A phenylalanine on a helix near the C-terminus was the landmark of this site, offering a broad aromatic face to an approaching binder. The target was an RNA polymerase sigma-70 region 4 domain-containing protein, or possibly one domain of it, and the binder was a nanobody. All structures and effects on binding described here were computed, and none was measured.

Target sequence: MANQGASGVENADLPRTEWERLIDEWIFNERDRGILKRRLLDGITFERLAEEFDLSERHVKNIVYKGTDKIFKHI

Starting nanobody: QVQLQESGGGLVQAGGSLRLSCAASGRTDDIFIMAWFRQTPGKEREFVAAIAWRSGDTLYADSVKGRLTISRGNAKNTVSLQMNVLKPDDTAVYYCAALALGGGLNYRYWGQGTQVTVSS

Folding the sequences together gives this model.
Amino acid sequence: MANQGASGVENADLPRTEWERLIDEWIFNERDRGILKRRLLDGITFERLAEEFDLSERHVKNIVYKGTDKIFKHI
Amino acid sequence: QVQLQESGGGLVQAGGSLRLSCAASGRTDDIFIMAWFRQTPGKEREFVAAIAWRSGDTLYADSVKGRLTISRGNAKNTVSLQMNVLKPDDTAVYYCAALALGGGLNYRYWGQGTQVTVSS
């Protein structure tokens, strides 16, 4: 029987789909999901995201850091 | 860019202990996860342990749980791997790696590795 596991962080080459699943599962705010996906998966800078979402850079960083902390807790 | 430098490897007898250290420099604010991997001759690289850079939460491979401990080190921007009750099977090159924001969610930054050899 296949085991569930926290294999995503353990891999040197984590698939994009696994990170998308974690973000969708544990980040409930749609805007925050979008910011996280663009920062983590697409490599868009904090500065560009602040511009795109009409938020301060500090606010974007807070969203991203809180989001990554939550994702780590649920892998 | 993030630069990683391992230290603390060496020879140790079975049952002994060793502490590895990894120092990060450069854009350390971009680090999300720091991890230790190891590689033995003829085998693929194996995950050992990870620590979330900001929260300090940890994750371990089942094979090392209870014997190896990852933590933030005493010095700024360092992590440590405390290795207890070492076995010959723990012999490997140990690599420090960083999973950084904006890197496509992979371990982009790697140290050069430090050899750990456990004799029986």

Residues are numbered sequentially along each chain, without an antibody numbering scheme. The landmark was the target's Phe72, initially surrounded by the nanobody's Phe32 and Ile33 from CDR1 and Ala52 and Asp57 from CDR2. In CDR3, Leu101 and Leu105 rested on the target's Leu40, with Leu105 also reaching Trp19 and Leu41, while Tyr107 lay near the target's N-terminus. Each step made replacements in the nanobody and was compared with the reference, the best design up to that point.

The first step, Asn106Lys in CDR3, improved the modelled interface. Asparagine had only grazed the target's Ala12 and Asp13, and the longer lysine extended that light contact to Leu14. Nearby, the binder's Gly104 gained a backbone-to-backbone hydrogen bond with the target's Leu40. A positive charge may suit the neighbourhood of Asp13, but no salt bridge appeared, so better seating of the loop is an equally plausible explanation. This design became the reference.

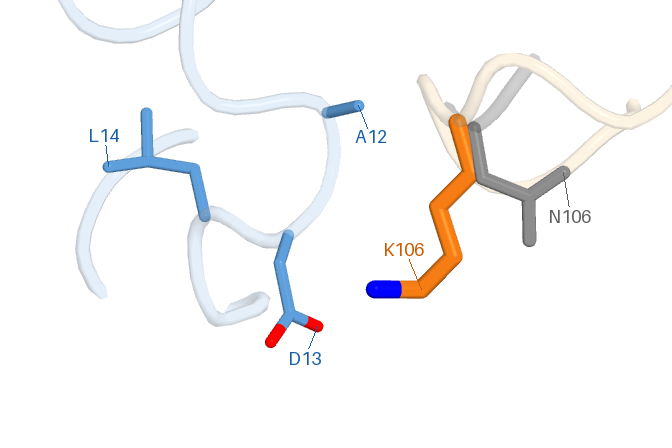
Asn106Lys beside the target's Ala12, Asp13 and Leu14, with the old side chain in gray, the new one in orange and target residues in blue. Dashes in these pictures mark polar contacts in a single prediction; the text follows the consensus of the predictions, so the two can differ.

Tyr107Arg, at the next CDR3 position, brought a large predicted loss. The tyrosine had covered the target's Val9 and Ala12 and formed a hydrogen bond to the Val9 backbone. With arginine, the nanobody could not be placed reliably on the target. A flexible, charged chain was probably a poor substitute for a flat ring against these small nonpolar residues.

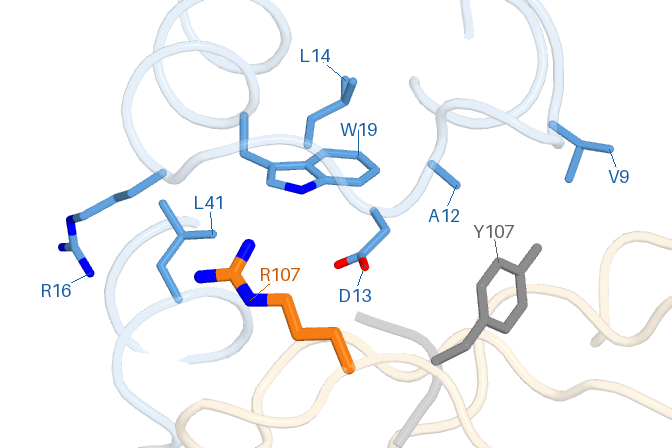
Tyr107Arg with target residues including Val9, Ala12, Asp13 and Leu14.

Combining Arg54Ile in CDR2 with Leu105Ile in CDR3 gave a design that scored far below the reference. Position 54 still lay against the target's Tyr65, and position 105 kept its packing on Trp19, Leu40 and Leu41, though not its backbone hydrogen bond to Trp19. CDR3 also lost the backbone bonds from Gly102 to the target's Arg39 and from Gly104 to Leu40, along with the contact between Leu101 and the target's Phe46. The binder's Ser55 gained a hydrogen bond to the target's Asp69, but its Asp57 came close to that same negative charge. This step alone could not divide the blame between the replacements.

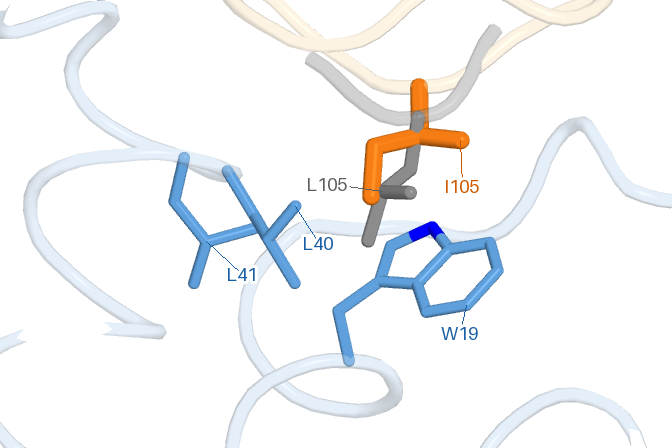
Leu105Ile with the target's Trp19, Leu40 and Leu41.

With Gly103Ile in CDR3, the modelled interface deteriorated. The glycine had brushed the target's Leu40, whereas isoleucine made only glancing contact with Leu41, Asp42 and Gly43. The binder's Leu101 moved from the target's Phe46 to Arg39, and the backbone bonds of Gly102 and Gly104 disappeared. Glycine allows turns that a branched residue resists, and this loop seemed to need that freedom to bring its main chain against the target.

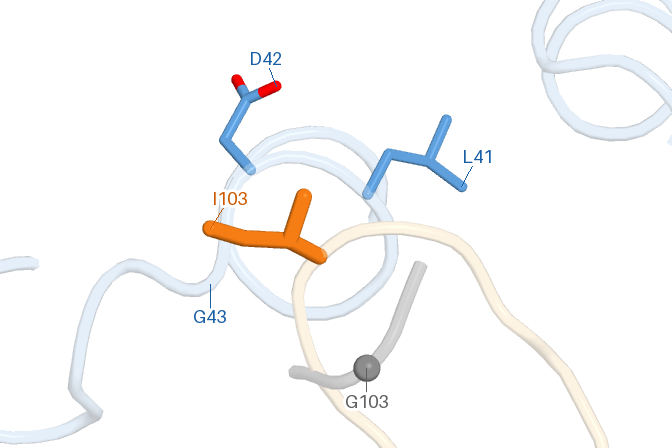
Gly103Ile beside the target's Leu41, Asp42 and Gly43.

Leu59Ile in CDR2 left the modelled interface essentially unchanged. Leucine had touched the target's Ala6 and Val9, and isoleucine kept Val9 while exchanging Ala6 for Phe72. One nonpolar contact apparently compensated for another, and the reference retained its leucine.

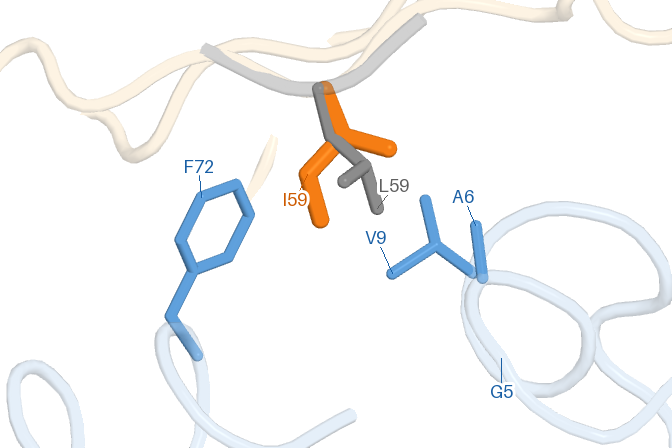
Leu59Ile with the target's Gly5, Ala6, Val9 and Phe72.

A large predicted loss followed Phe32Met in CDR1. The phenylalanine had sat against the target's Thr68 and Phe72, and the methionine variant yielded no dependable binding arrangement. Methionine is also hydrophobic, so the result suggested that this spot required the shape and rigidity of the ring as well.

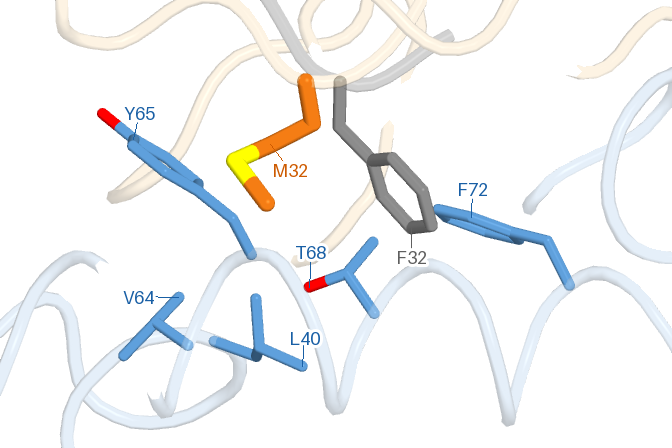
Phe32Met with target residues including Tyr65, Thr68 and Phe72.

The neighbouring replacement, Ile33Met, scored far below the reference. Isoleucine had spanned the target's Val9 and Phe72, and with methionine the position of the nanobody was again uncertain. A compact, branched side chain may have filled the space between those residues better than a longer, flexible one, although there were no trustworthy new contacts to check this against.

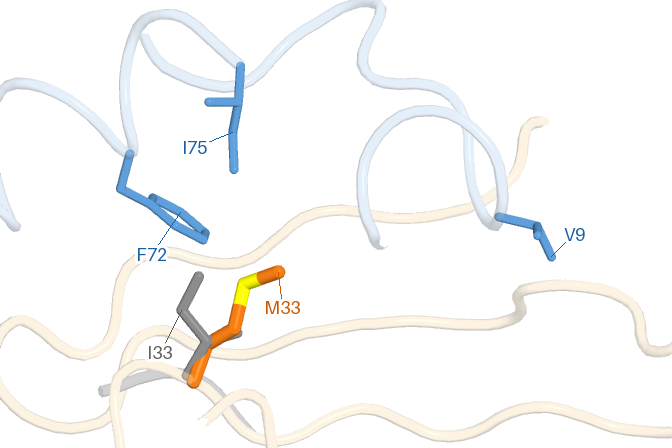
Ile33Met with the target's Val9, Phe72 and Ile75.

Arg54Ile on its own made the modelled interface deteriorate sharply. Isoleucine still met the target's Tyr65, but CDR3 lost the same Phe46 contact and Gly102 and Gly104 backbone bonds as in the earlier pair. New hydrogen bonds from the binder's Ser55 to the target's Asp69, and from the Asp29 backbone to Arg39, did not compensate. Arginine can lie along an aromatic ring, and its charge may also have eased the approach of the binder's Asp57 to the target's Asp69, which were again close together here. Since this replacement was enough for a large loss, the effect of Leu105Ile remained unresolved.

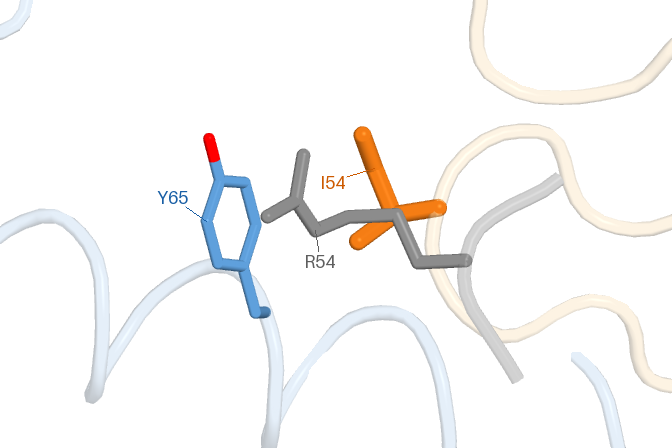
Arg54Ile beside the target's Tyr65.

Ala50Pro in CDR2 and Tyr107Asn in CDR3 together produced a large predicted loss. The alanine had been at the fringe of the target's Val9 and Phe72, the tyrosine had covered Val9 and Ala12, and the variant had no convincing placement. Proline could have disturbed the strand leading into CDR2, while asparagine removed an aromatic surface. Either might have been sufficient.

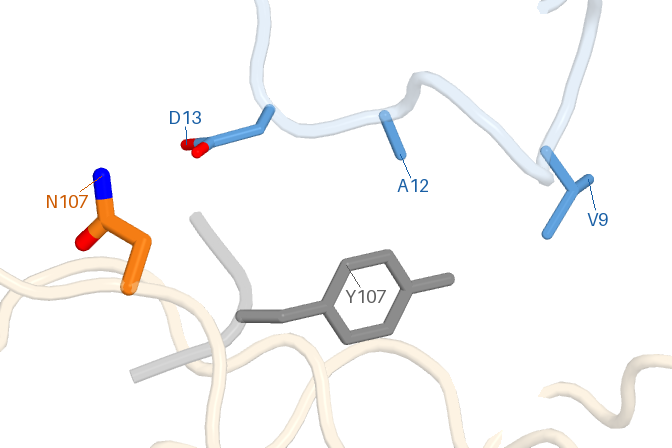
Tyr107Asn with the target's Val9, Ala12 and Asp13.

Phe32Tyr in CDR1 scored far below the reference. Where phenylalanine had contacted the target's Thr68 and Phe72, tyrosine formed a hydrogen bond to Arg39 and lay against Leu40, Val64, Tyr65 and Thr68. The nanobody shifted, the ring left Phe72, and the backbone bonds of Gly102 and Gly104 were lost. The added hydroxyl seemingly found a polar partner at the expense of the overall fit, showing that a side chain can collect new contacts in a poorer design.

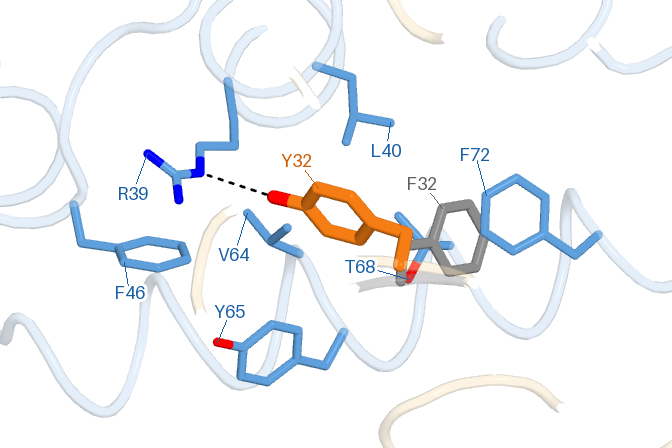
Phe32Tyr with target residues including Arg39, Leu40, Val64, Tyr65, Thr68 and Phe72.

When Ala50Thr in CDR2 was paired with Leu105Phe in CDR3, the modelled interface deteriorated severely. No reliable complex emerged to compare with the alanine's light touch on the target's Val9 and Phe72, or the leucine's fit against Trp19, Leu40 and Leu41. Both replacements added bulk, so crowding was a possible cause, but it could not be assigned to either position.

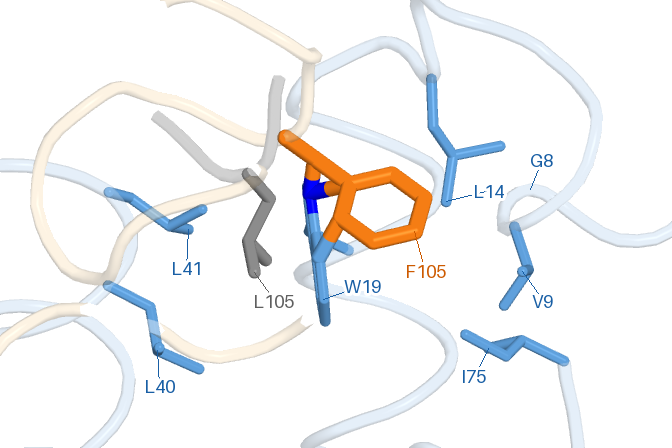
Leu105Phe with target residues including Trp19, Leu40 and Leu41.

Ser55Ala in CDR2 resulted in a predicted loss. Serine had been just within reach of the target's Asp69, and alanine settled against it, while the binder's Tyr107 lost its packing on the target's Val9. A hydroxyl is probably a better neighbour for a carboxylate than a methyl group is, though the local contacts did not explain the distant change.

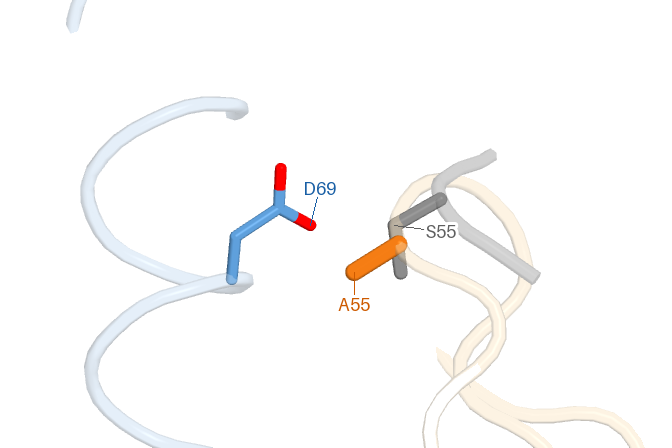
Ser55Ala beside the target's Asp69.

Phe32Ser in CDR1 with Leu59Asn in CDR2 scored far below the reference. The old side chains had covered the target's Thr68 and Phe72, and its Ala6 and Val9, respectively, and their polar substitutes left the docking uncertain. Losing that much nonpolar surface was the likely cause. The earlier results at position 32 made the serine a suspect, without clearing the asparagine.

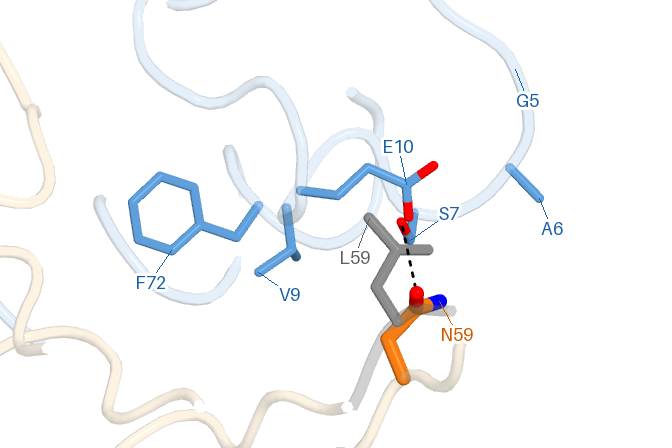
Leu59Asn with target residues including Ala6, Val9, Glu10 and Phe72.

The modelled interface deteriorated with Ile33Val in CDR1 and Leu59Thr in CDR2. Valine preserved the isoleucine's contacts with the target's Val9 and Phe72, but threonine only skimmed those residues, having given up the leucine's packing on Ala6 and Val9. In CDR3, Leu101 lost the target's Phe46 and Leu105 lost Leu41, although Leu99 gained Ala12. Shortening both side chains probably loosened the fit, with the share of each unknown.

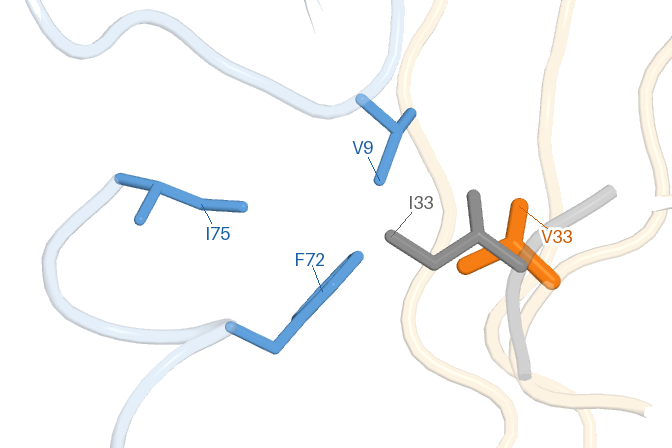
Ile33Val with the target's Val9, Phe72 and Ile75.

Asp29Glu in CDR1 and Leu101Phe in CDR3 delivered a predicted gain. The aspartate had made no lasting contact, and glutamate only just reached the target's Arg39. At position 101, the leucine's contact with the target's Phe46 gave way to a ring lying against Arg39, Leu40 and Thr68. The loop's backbone bonds rearranged as well: Gly102 switched from the target's Arg39 to Leu40, Gly103 paired with Leu41, and Gly104 exchanged Leu40 for Trp19. These changes pointed to the phenylalanine reseating CDR3, but neither replacement was tested alone. Both were carried into the new reference.

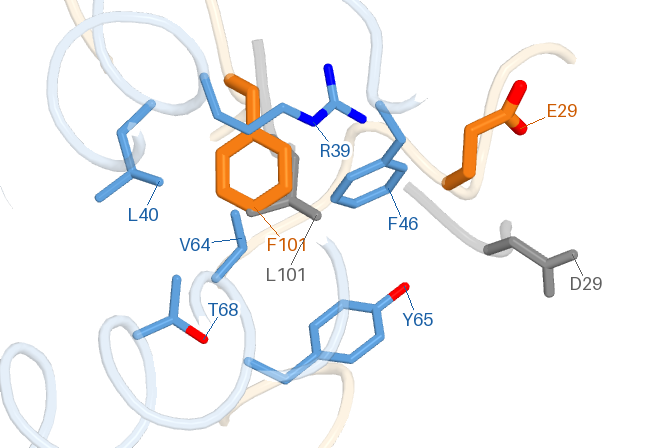
Leu101Phe and Asp29Glu with target residues including Arg39, Leu40, Phe46 and Thr68.

Ala52Asn in CDR2 scored above that reference. Asparagine kept the alanine's contact with the target's Phe72 and added a hydrogen bond to Asp69. The binder's Leu59 moved from the target's Val9 to Phe72, and framework residue Phe47 also left Val9. The amide appeared well suited to this boundary, where it could satisfy an acidic group while still resting on the aromatic ring. This design took over as the reference.

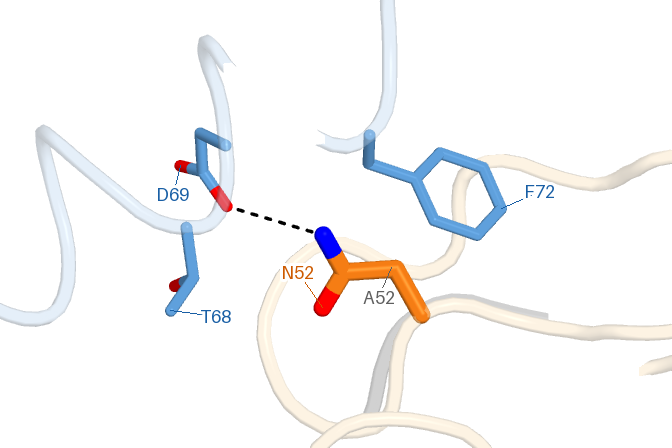
Ala52Asn with the target's Thr68, Asp69 and Phe72.

Asp30Glu in CDR1 together with Asp57Tyr in CDR2 led to a large predicted loss. Glutamate maintained the aspartate's salt bridge with the target's Arg39, and tyrosine kept position 57 on Phe72 while also reaching Lys73. The binder's Phe47 regained the target's Val9, and Ser55 formed a hydrogen bond to Asp69. These contacts did not account for the outcome or single out either replacement.

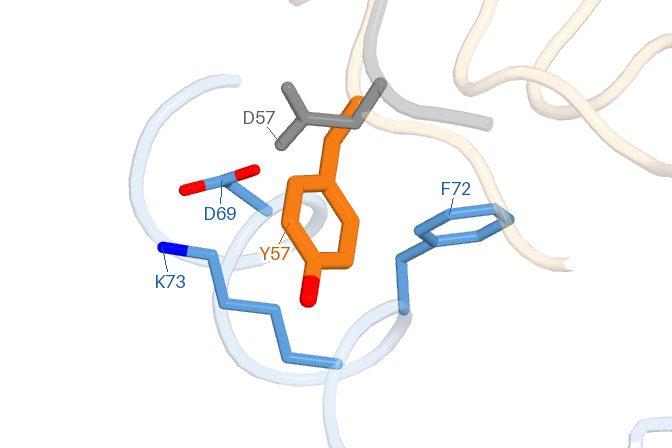
Asp57Tyr with the target's Asp69, Phe72 and Lys73.

With Ile51Pro in CDR2 and Lys106Tyr in CDR3, the design scored far below the reference. Position 51 lost its faint contact with the target's Phe72. The lysine, which by now formed a hydrogen bond to the target's Leu14 backbone, gave way to a tyrosine that merely brushed Ala12. The nanobody shifted, Ile33 and Asn52 came off Phe72, and Asn52 lost its bond to Asp69. Proline may have distorted CDR2 while tyrosine removed a CDR3 anchor, but the two effects could not be separated.

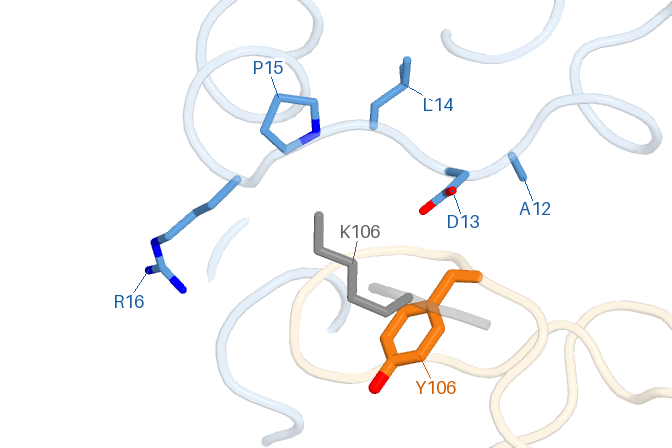
Lys106Tyr with target residues including Ala12, Asp13 and Leu14.

Gly104Glu in CDR3 made the modelled interface deteriorate. In the reference, the glycine's backbone was hydrogen-bonded to that of the target's Leu41, whereas glutamate found no stable contact. The binder's Lys106 also lost its bond to the target's Leu14, and Leu59 slid from Phe72 back to Val9. As at position 103, adding a side chain probably hindered the close approach of the loop, so the glycine stayed.

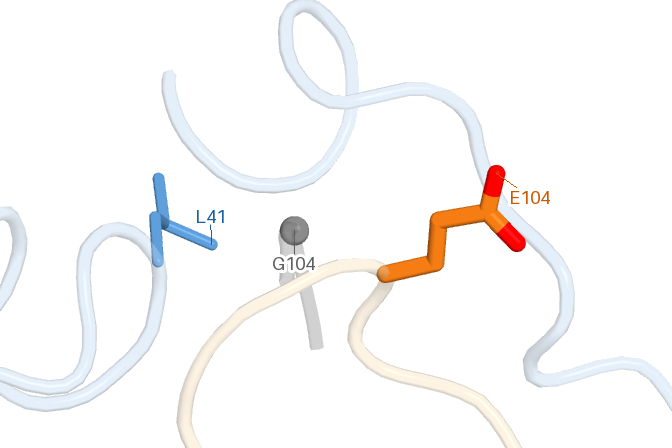
Gly104Glu beside the target's Leu41.

The best design overall carried Asp29Glu, Ala52Asn, Leu101Phe and Asn106Lys. It scored far above the starting nanobody, and its interface was predicted with confidence.

Final nanobody: QVQLQESGGGLVQAGGSLRLSCAASGRTEDIFIMAWFRQTPGKEREFVAAINWRSGDTLYADSVKGRLTISRGNAKNTVSLQMNVLKPDDTAVYYCAALAFGGGLKYRYWGQGTQVTVSS

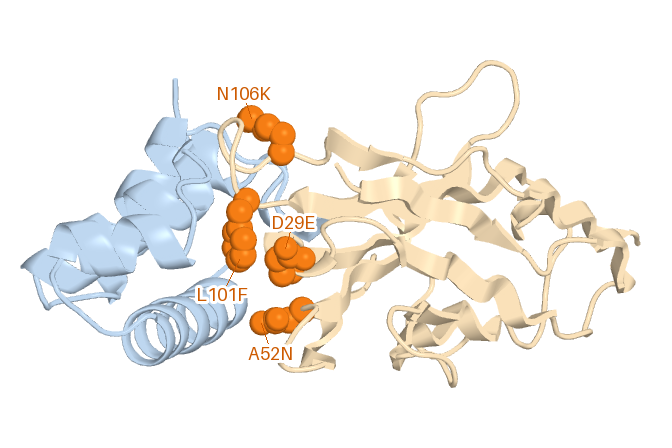
The whole final complex, with the target in pale blue, the binder in pale orange and the side chains that differ from the start as orange spheres.

The predictions favored a close nonpolar fit around the target's Phe72, supplied by the binder's Phe32, Ile33 and Leu59. Position 32 did best with phenylalanine and position 33 with a branched isoleucine, while position 59 accepted leucine or isoleucine. Along the same helix, the target's Asp69 suited an amide at binder position 52 and a hydroxyl at 55, and arginine was preferred to isoleucine at 54, against Tyr65.

The target's Arg39 to Leu41 stretch was best met by backbone hydrogen bonds from the binder's Gly102, Gly103 and Gly104. These were flanked by Phe101, which arrived together with Glu29, and by Leu105 against the target's Trp19, with Asp30 providing a salt bridge to Arg39. Toward the target's N-terminus, the models favored lysine at binder position 106, bonded to the Leu14 backbone, and tyrosine at 107, which ended up against Asn11.

The changes to avoid, by these predictions, were side chains at binder positions 103 and 104, methionine at 32 or 33, an added hydroxyl on Phe32, and removal of Arg54 or the Tyr107 ring. Prolines at 50 and 51 also merited caution, though they were tried only in pairs. The recurring warning sign was a replacement that gained local contacts while CDR3 lost its backbone bonds to the target.